# Shaping a minibinder against Plasmodium glutaredoxin-1

The starting design was a helical minibinder of 89 residues, modelled with its second and third helices lying against glutaredoxin-1 from Plasmodium.

Target sequence: MAGTSEAVKKWVNKIIEENIIAVFAKTECPYCIKAISILKGYNLNSHMHVENIEKNPDMANIQAYLKELTGKSSVPRIFINKDVVGGCDDLVKENDEGKLKERLQKLGLVN

Starting binder sequence: SDAGEAAALFAASGDRRVRELFLLLELAFLAIQRGDADRAEEILGYFFNHYRKVAATGEADPREMRQALRLGRRAQRRLRELRERQARQ

Co-folded model of the target and the binder:
Amino acid sequence: MAGTSEAVKKWVNKIIEENIIAVFAKTECPYCIKAISILKGYNLNSHMHVENIEKNPDMANIQAYLKELTGKSSVPRIFINKDVVGGCDDLVKENDEGKLKERLQKLGLVN
Amino acid sequence: SDAGEAAALFAASGDRRVRELFLLLELAFLAIQRGDADRAEEILGYFFNHYRKVAATGEADPREMRQALRLGRRAQRRLRELRERQARQ
């Protein structure tokens, strides 16, 4: 169990580290669909990894680690350049306030 | 607008399951408005699957469920119209 949990943590960290935008999601979750649509509106497909965790047998361990990292286990869980953005409501708030655009500009992904 | 109507129904509902239905409708209508027929079709598929699950419980407000179905059928018509227009190009 400990080795499995440690392997899951390494795997989650790898996704976050290797993708400028990492979204942990569930395929039919309406809030996940909303968050991904916002991000796709910035033409970020080539920089974004969406991980549909319900398809992974380790889902419970993944959610536990996401809770450790962000304070919440619920999807979506969104990371941009390794920073925790949070969930759908957090992304919407940053987007509405112009902070999401600022993040993306600092990364050279949008003008 | 169709997306605006779905958003208003989302805001007016206190039932989480019904709110999820209207959110899916809003997202489908927005995809249609953008001309993204494949994405709209995918989201509408999720909508009808979710609709059937909520309807099967018998617990949701029948008026709200009728509204959701009406908008779902309208989204299907809008999607068909979009695909026909795109097929002519």

On binder helix 2, Glu20, Leu23 and Leu24 gathered around the target's Pro30. Leu23 also met the target's Tyr31, and Leu27 rested against target Ile33 and Lys34. On binder helix 3, Ile43 and Tyr46 both touched target Ile33, with Tyr46 also reaching Glu28 in a target loop. The binder's Arg39 sat near another positive residue, the target's Lys40.

All structures and binding outcomes described here were computational predictions, and none was measured. Each round altered the best design so far, called the parent sequence, and was judged against it.

## 1. Glutamate 20 to glutamine

Changing glutamate 20 to glutamine was predicted to be damaging. In the parent sequence, this helix 2 residue lay against the target's Pro30, but the variant could not be placed reliably on the target. Glutamine has nearly the same shape without the charge, so the charge may have mattered.

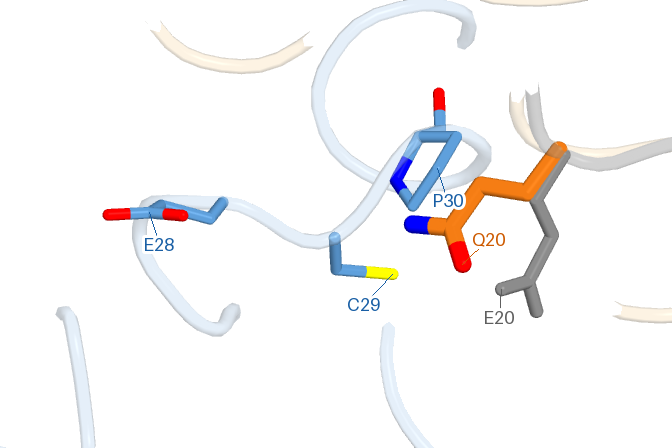
Glutamate 20 to glutamine, overlaid on the parent's pose, with the old side chain in gray, the new one in orange, and target Glu28, Cys29 and Pro30 in blue. Each close-up shows one of several predicted models, with close polar atoms joined by dashes; some don't hold up in repeat predictions, and the text doesn't count them.

## 2. Leucine 23 to tyrosine

The substitution of leucine 23 to tyrosine was predicted to be damaging. Leucine had fitted against target Pro30 and Tyr31, and no dependable binding arrangement emerged with tyrosine. Its larger, rigid ring may have been hard to accommodate there.

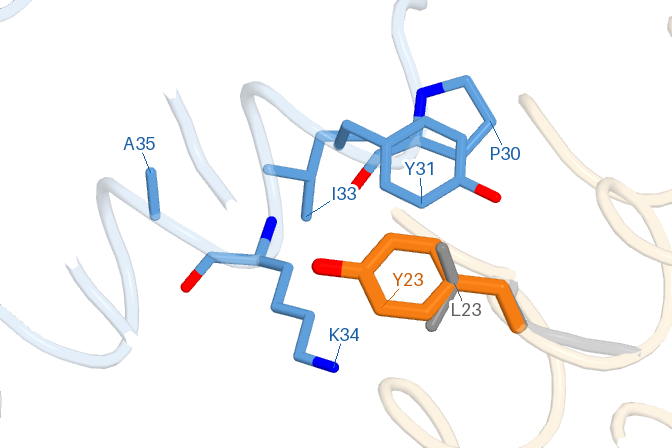
Leucine 23 to tyrosine, overlaid on the parent's pose near target Pro30, Tyr31 and Lys34.

## 3. Isoleucine 43 to phenylalanine

Predictions marked isoleucine 43 to phenylalanine as severely damaging. Isoleucine had made a hydrophobic contact from helix 3 to the target's Ile33, whereas the variant's position on the target was uncertain. Phenylalanine is also hydrophobic, which suggested that size or shape mattered too.

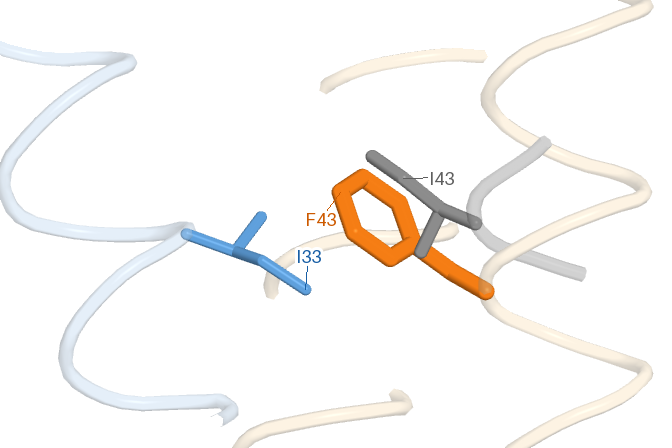
Isoleucine 43 to phenylalanine, beside target Ile33.

## 4. Glutamate 20 to aspartate

Shortening glutamate 20 to aspartate was predicted to be damaging. The model was too uncertain to show what became of the contact with target Pro30. Aspartate keeps the charge and glutamine had kept the length, so neither property alone appeared sufficient.

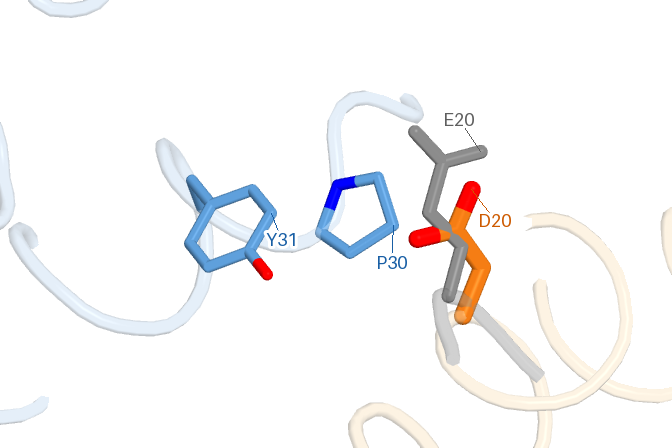
Glutamate 20 to aspartate, beside target Pro30 and Tyr31.

## 5. Isoleucine 43 to methionine

For isoleucine 43 to methionine, the predicted effect was severely damaging. The parent's contact with target Ile33 gave way to a complex that could not be modelled with confidence. Since both a flexible chain and an aromatic ring fared badly, isoleucine's compact, branched shape probably suited this spot.

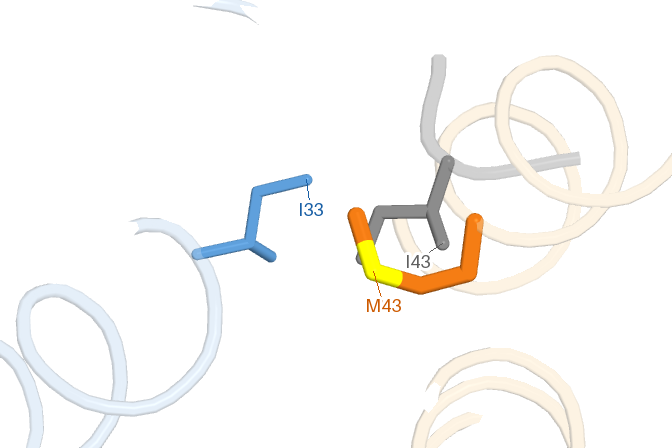
Isoleucine 43 to methionine, next to target Ile33.

## 6. Tyrosine 46 to arginine

Changing tyrosine 46 to arginine on helix 3 was predicted to be damaging. Tyrosine had lain across target Glu28 and Ile33, and the variant found no convincing placement. Arginine could in principle pair with the glutamate, but a long, charged side chain may have been a poor neighbour for the isoleucine.

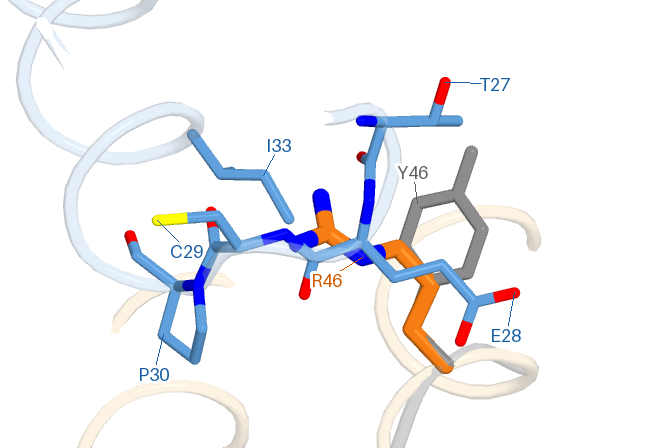
Tyrosine 46 to arginine, overlaid on the parent's pose near target Glu28, Pro30 and Ile33.

## 7. Leucine 24 to isoleucine

The exchange of leucine 24 to isoleucine came out as damaging in the prediction. Leucine had touched target Pro30, while the variant gave no trustworthy complex. Moving the branch point closer to the backbone may have spoiled the fit or suited the helix less well.

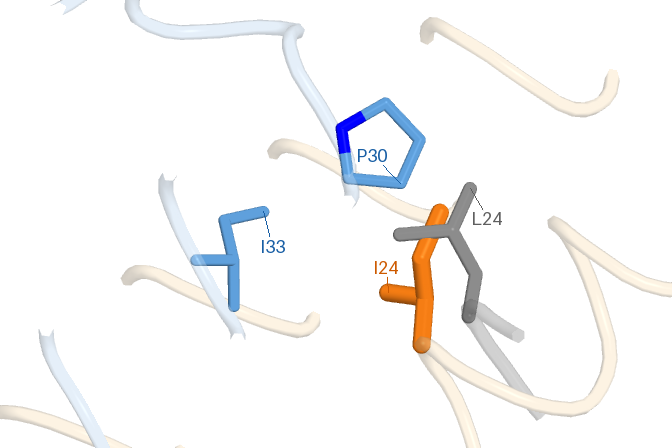
Leucine 24 to isoleucine, with target Pro30 and Ile33.

## 8. Tyrosine 46 to valine

Changing tyrosine 46 to valine was predicted to be highly advantageous, and the variant became the parent sequence. Valine touched the same target residues, Glu28 and Ile33, so the contacts alone did not explain the gain. Given the arginine result, a plausible reading is that a small hydrophobic side chain let helix 3 settle better than a bulky one did.

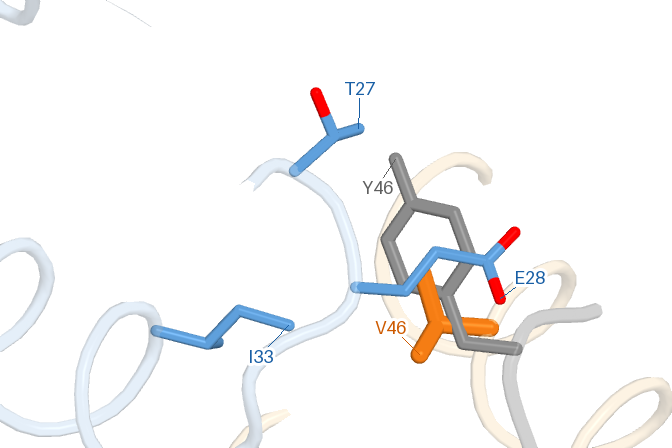
Tyrosine 46 to valine, with target Thr27, Glu28 and Ile33.

## 9. Leucine 23 to isoleucine and arginine 39 to lysine

Together, leucine 23 to isoleucine and arginine 39 to lysine were predicted to be severely damaging. In the new parent sequence, Leu23 met target Pro30, Tyr31 and Lys34, and isoleucine kept those partners. Arg39 had been close to target Lys40, whereas lysine made no lasting contact. Elsewhere, the binder's Ile43 lost its hold on target Ile33. That loss may explain the outcome, but it could not be assigned to either substitution.

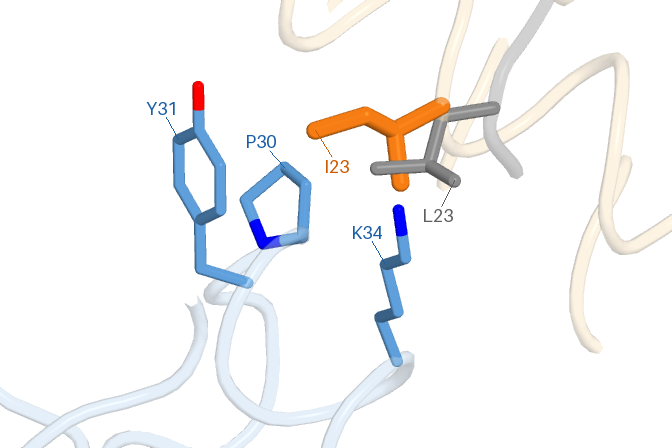
Leucine 23 to isoleucine, with target Pro30, Tyr31 and Lys34.

## 10. Glutamate 20 to methionine

The prediction for glutamate 20 to methionine was a damaging one. Methionine kept the contact with target Pro30 and added one with Tyr31, so the contacts offered no clear cause. Glutamine, aspartate and methionine had all fallen short, suggesting that glutamate's length and charge were useful in combination.

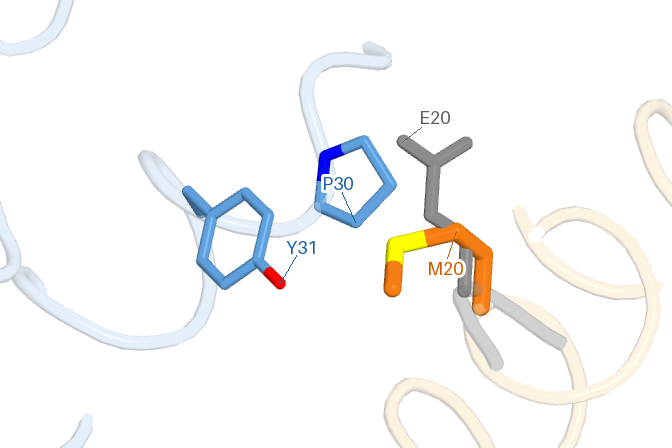
Glutamate 20 to methionine, next to target Pro30 and Tyr31.

## 11. Leucine 23 to tryptophan and histidine 50 to arginine

Combining leucine 23 to tryptophan with histidine 50 to arginine was predicted to be severely damaging. Leu23 had rested on target Pro30, Tyr31 and Lys34, while His50 on helix 3 touched target Pro30 and hydrogen-bonded to the backbone of Glu28. The variant could not be positioned reliably. Larger side chains may have crowded the proline, though their separate effects were unknown.

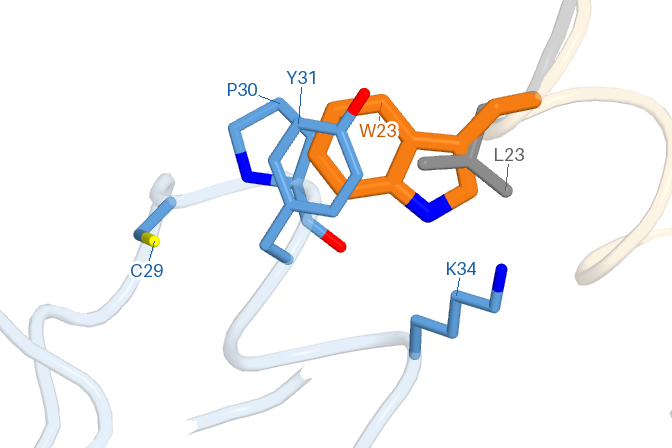
Leucine 23 to tryptophan, overlaid on the parent's pose near target Pro30, Tyr31 and Lys34.

## 12. Arginine 39 to aspartate and lysine 53 to arginine

The pairing of arginine 39 to aspartate with lysine 53 to arginine was predicted to be advantageous, and both were carried forward. Aspartate replaced a likely repulsion from target Lys40 with a salt bridge. Farther along helix 3, Lys53 had only grazed target Glu28, but arginine formed a salt bridge with it. Better charge matching probably helped, although neither substitution was tested alone.

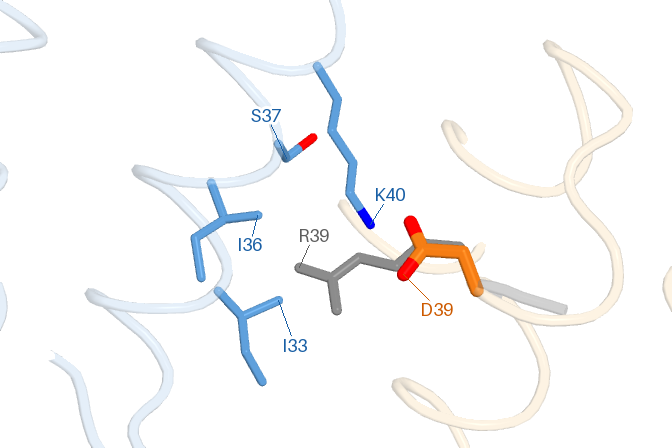
Arginine 39 to aspartate, with target Ile33, Ile36, Ser37 and Lys40.

## 13. Asparagine 49 to arginine

Changing asparagine 49 to arginine was predicted to be tolerated, with no clear gain, so the parent sequence stayed. This helix 3 position exchanged a hydrogen bond to target Glu28 for a salt bridge and close packing with it. Meanwhile, the binder's His50 lost its contacts with target Glu28 and Pro30. The gains and losses may have cancelled.

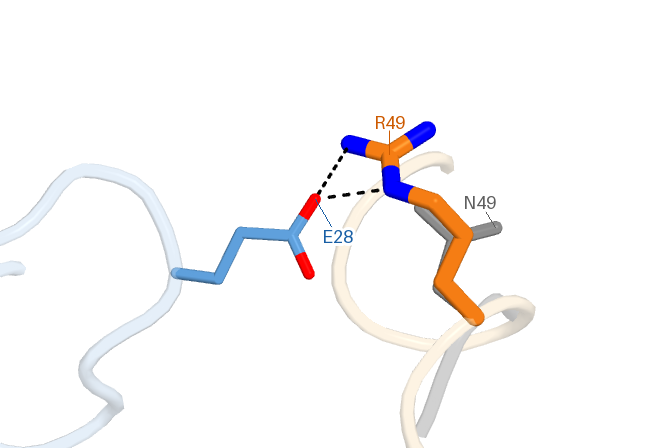
Asparagine 49 to arginine, beside target Glu28.

## 14. Leucine 24 to glutamate

Leucine 24 to glutamate was a severely damaging substitution by prediction. Leucine had sat against target Pro30, and no credible binding arrangement was found for the variant. Burying a charge against proline's nonpolar ring would probably be costly, and even isoleucine had been a poor replacement here.

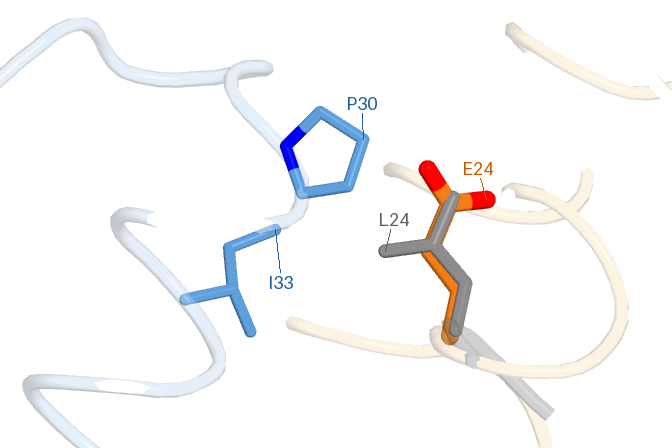
Leucine 24 to glutamate, near target Pro30 and Ile33.

## 15. Aspartate 39 to tryptophan and glutamate 84 to arginine

Changing aspartate 39 to tryptophan along with glutamate 84 to arginine was predicted to be advantageous, and both entered the parent sequence. Position 39 gave up its salt bridge, but tryptophan spread over target Ile33, Ile36 and Lys40 and hydrogen-bonded to Ser37. Asp36, in a binder loop, took over the pairing with target Lys40. The binder also gained packing from Leu24 to target Ile33 and from Asn49 to target Glu28.

Tryptophan's broad ring and hydrogen-bond donor plausibly suited this partly nonpolar patch. Position 84, on helix 4, had no persistent target contact before or after, but a contribution from it could not be excluded.

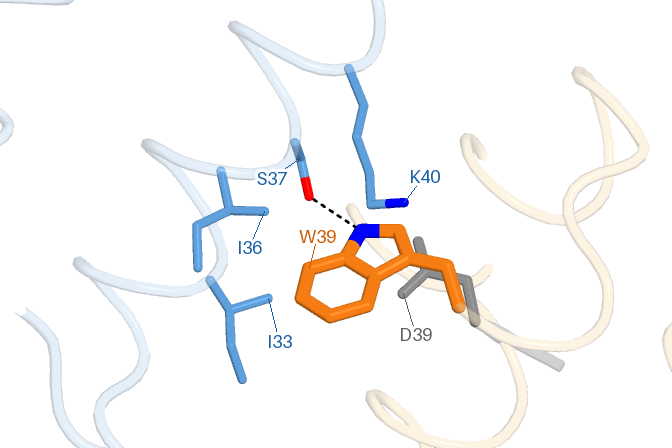
Aspartate 39 to tryptophan, with target Ile33, Ile36, Ser37 and Lys40.

## 16. Asparagine 49 to arginine

In the updated parent sequence, asparagine 49 to arginine was again predicted to be tolerated without benefit, and it was not kept. Asparagine's hydrogen bond and packing with target Glu28 became a salt bridge. The two ways of engaging this glutamate seemed roughly equivalent.

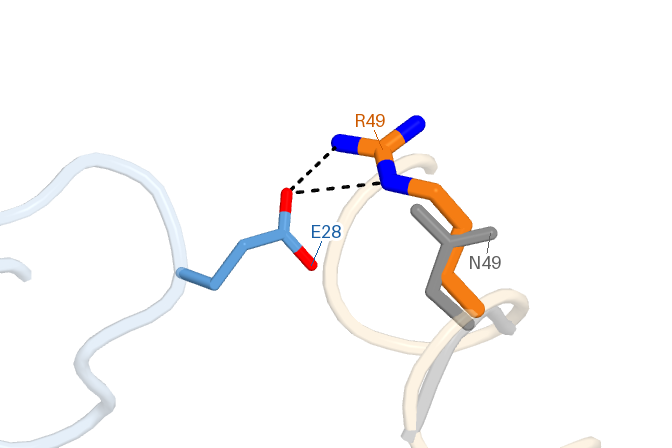
Asparagine 49 to arginine, next to target Glu28.

## 17. Asparagine 49 to arginine and histidine 50 to glutamine

Made together, asparagine 49 to arginine and histidine 50 to glutamine were predicted to be about neutral, leaving the parent sequence in place. Arg49 again formed a salt bridge with target Glu28 in place of asparagine's contacts. Gln50 lacked histidine's backbone hydrogen bond and only brushed target Glu28 and Pro30. Histidine's contacts therefore appeared dispensable in this setting.

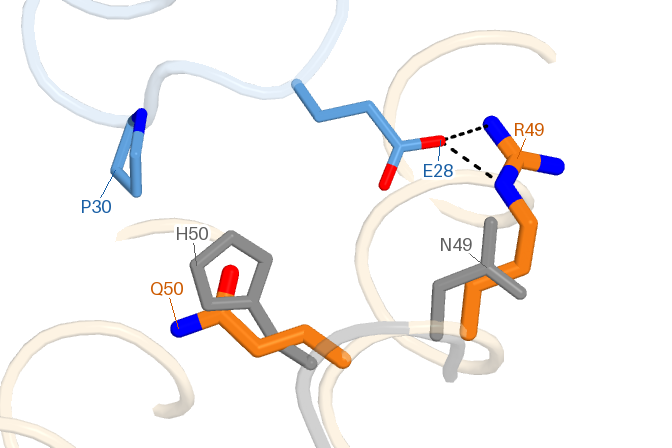
Asparagine 49 to arginine and histidine 50 to glutamine, with target Glu28 and Pro30.

## 18. Histidine 50 to glutamine and arginine 53 to lysine

Histidine 50 to glutamine combined with arginine 53 to lysine was predicted to be tolerated, making little difference, and neither was retained. Glutamine lost histidine's hydrogen bond and its contact with target Pro30, keeping only a faint touch on Glu28. The binder's Asn49 also stopped packing against that glutamate. Lys53 preserved the salt bridge to it, which may have been enough to support this end of the interface.

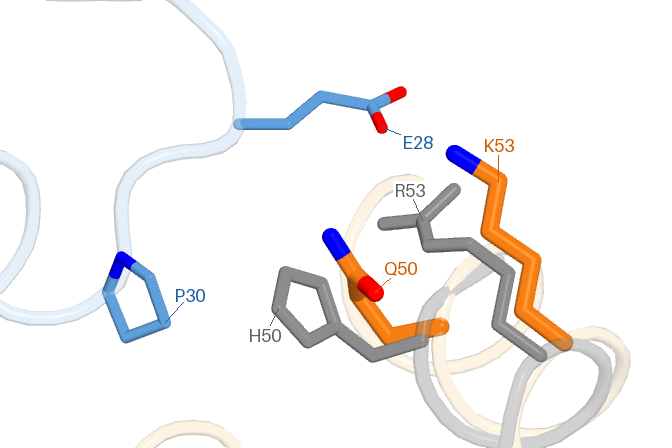
Histidine 50 to glutamine and arginine 53 to lysine, with target Glu28 and Pro30.

## The best design and what the target favored

The best design came from round 15 and was predicted to be far better than the start. Its net substitutions were arginine 39 to tryptophan (by way of aspartate), tyrosine 46 to valine, lysine 53 to arginine and glutamate 84 to arginine. Its interface was modelled with confidence.

Final binder sequence: SDAGEAAALFAASGDRRVRELFLLLELAFLAIQRGDADWAEEILGVFFNHYRRVAATGEADPREMRQALRLGRRAQRRLRELRRRQARQ

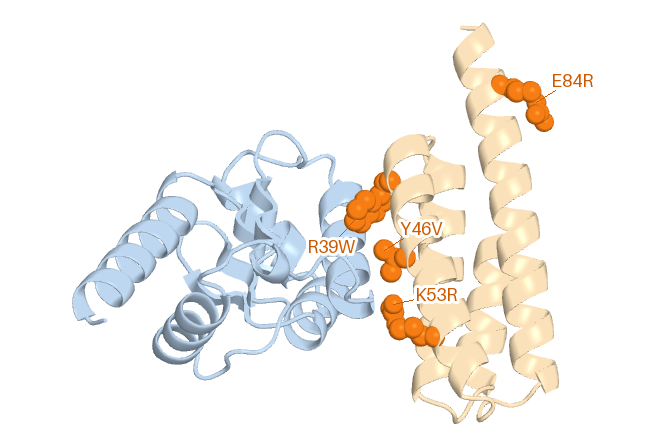
The whole final complex, with the target in pale blue, the binder in pale orange, and side chains that differ from the start as orange spheres.

The predictions favored a closely fitted hydrophobic centre around the target's Pro30 and Ile33. The binder supplied it with leucines at 23, 24 and 27, isoleucine at 43 and a small valine at 46, although Leu27 was never varied. Beside this centre, glutamate was preferred at binder position 20 over every alternative tried.

At one edge, the favored design placed tryptophan at binder position 39 against the target helix, with binder Asp36 answering target Lys40. At the other, target Glu28 was met by polar side chains, with more freedom of choice: asparagine or arginine at binder position 49, histidine or glutamine at 50, and arginine or lysine at 53.

The predictions argued against bulky residues at binder positions 23 and 46, a negative charge at 24, and probably a positive charge facing target Lys40. They also discouraged seemingly mild hydrophobic exchanges at 24 and 43, where the exact shape of the side chain appeared to matter.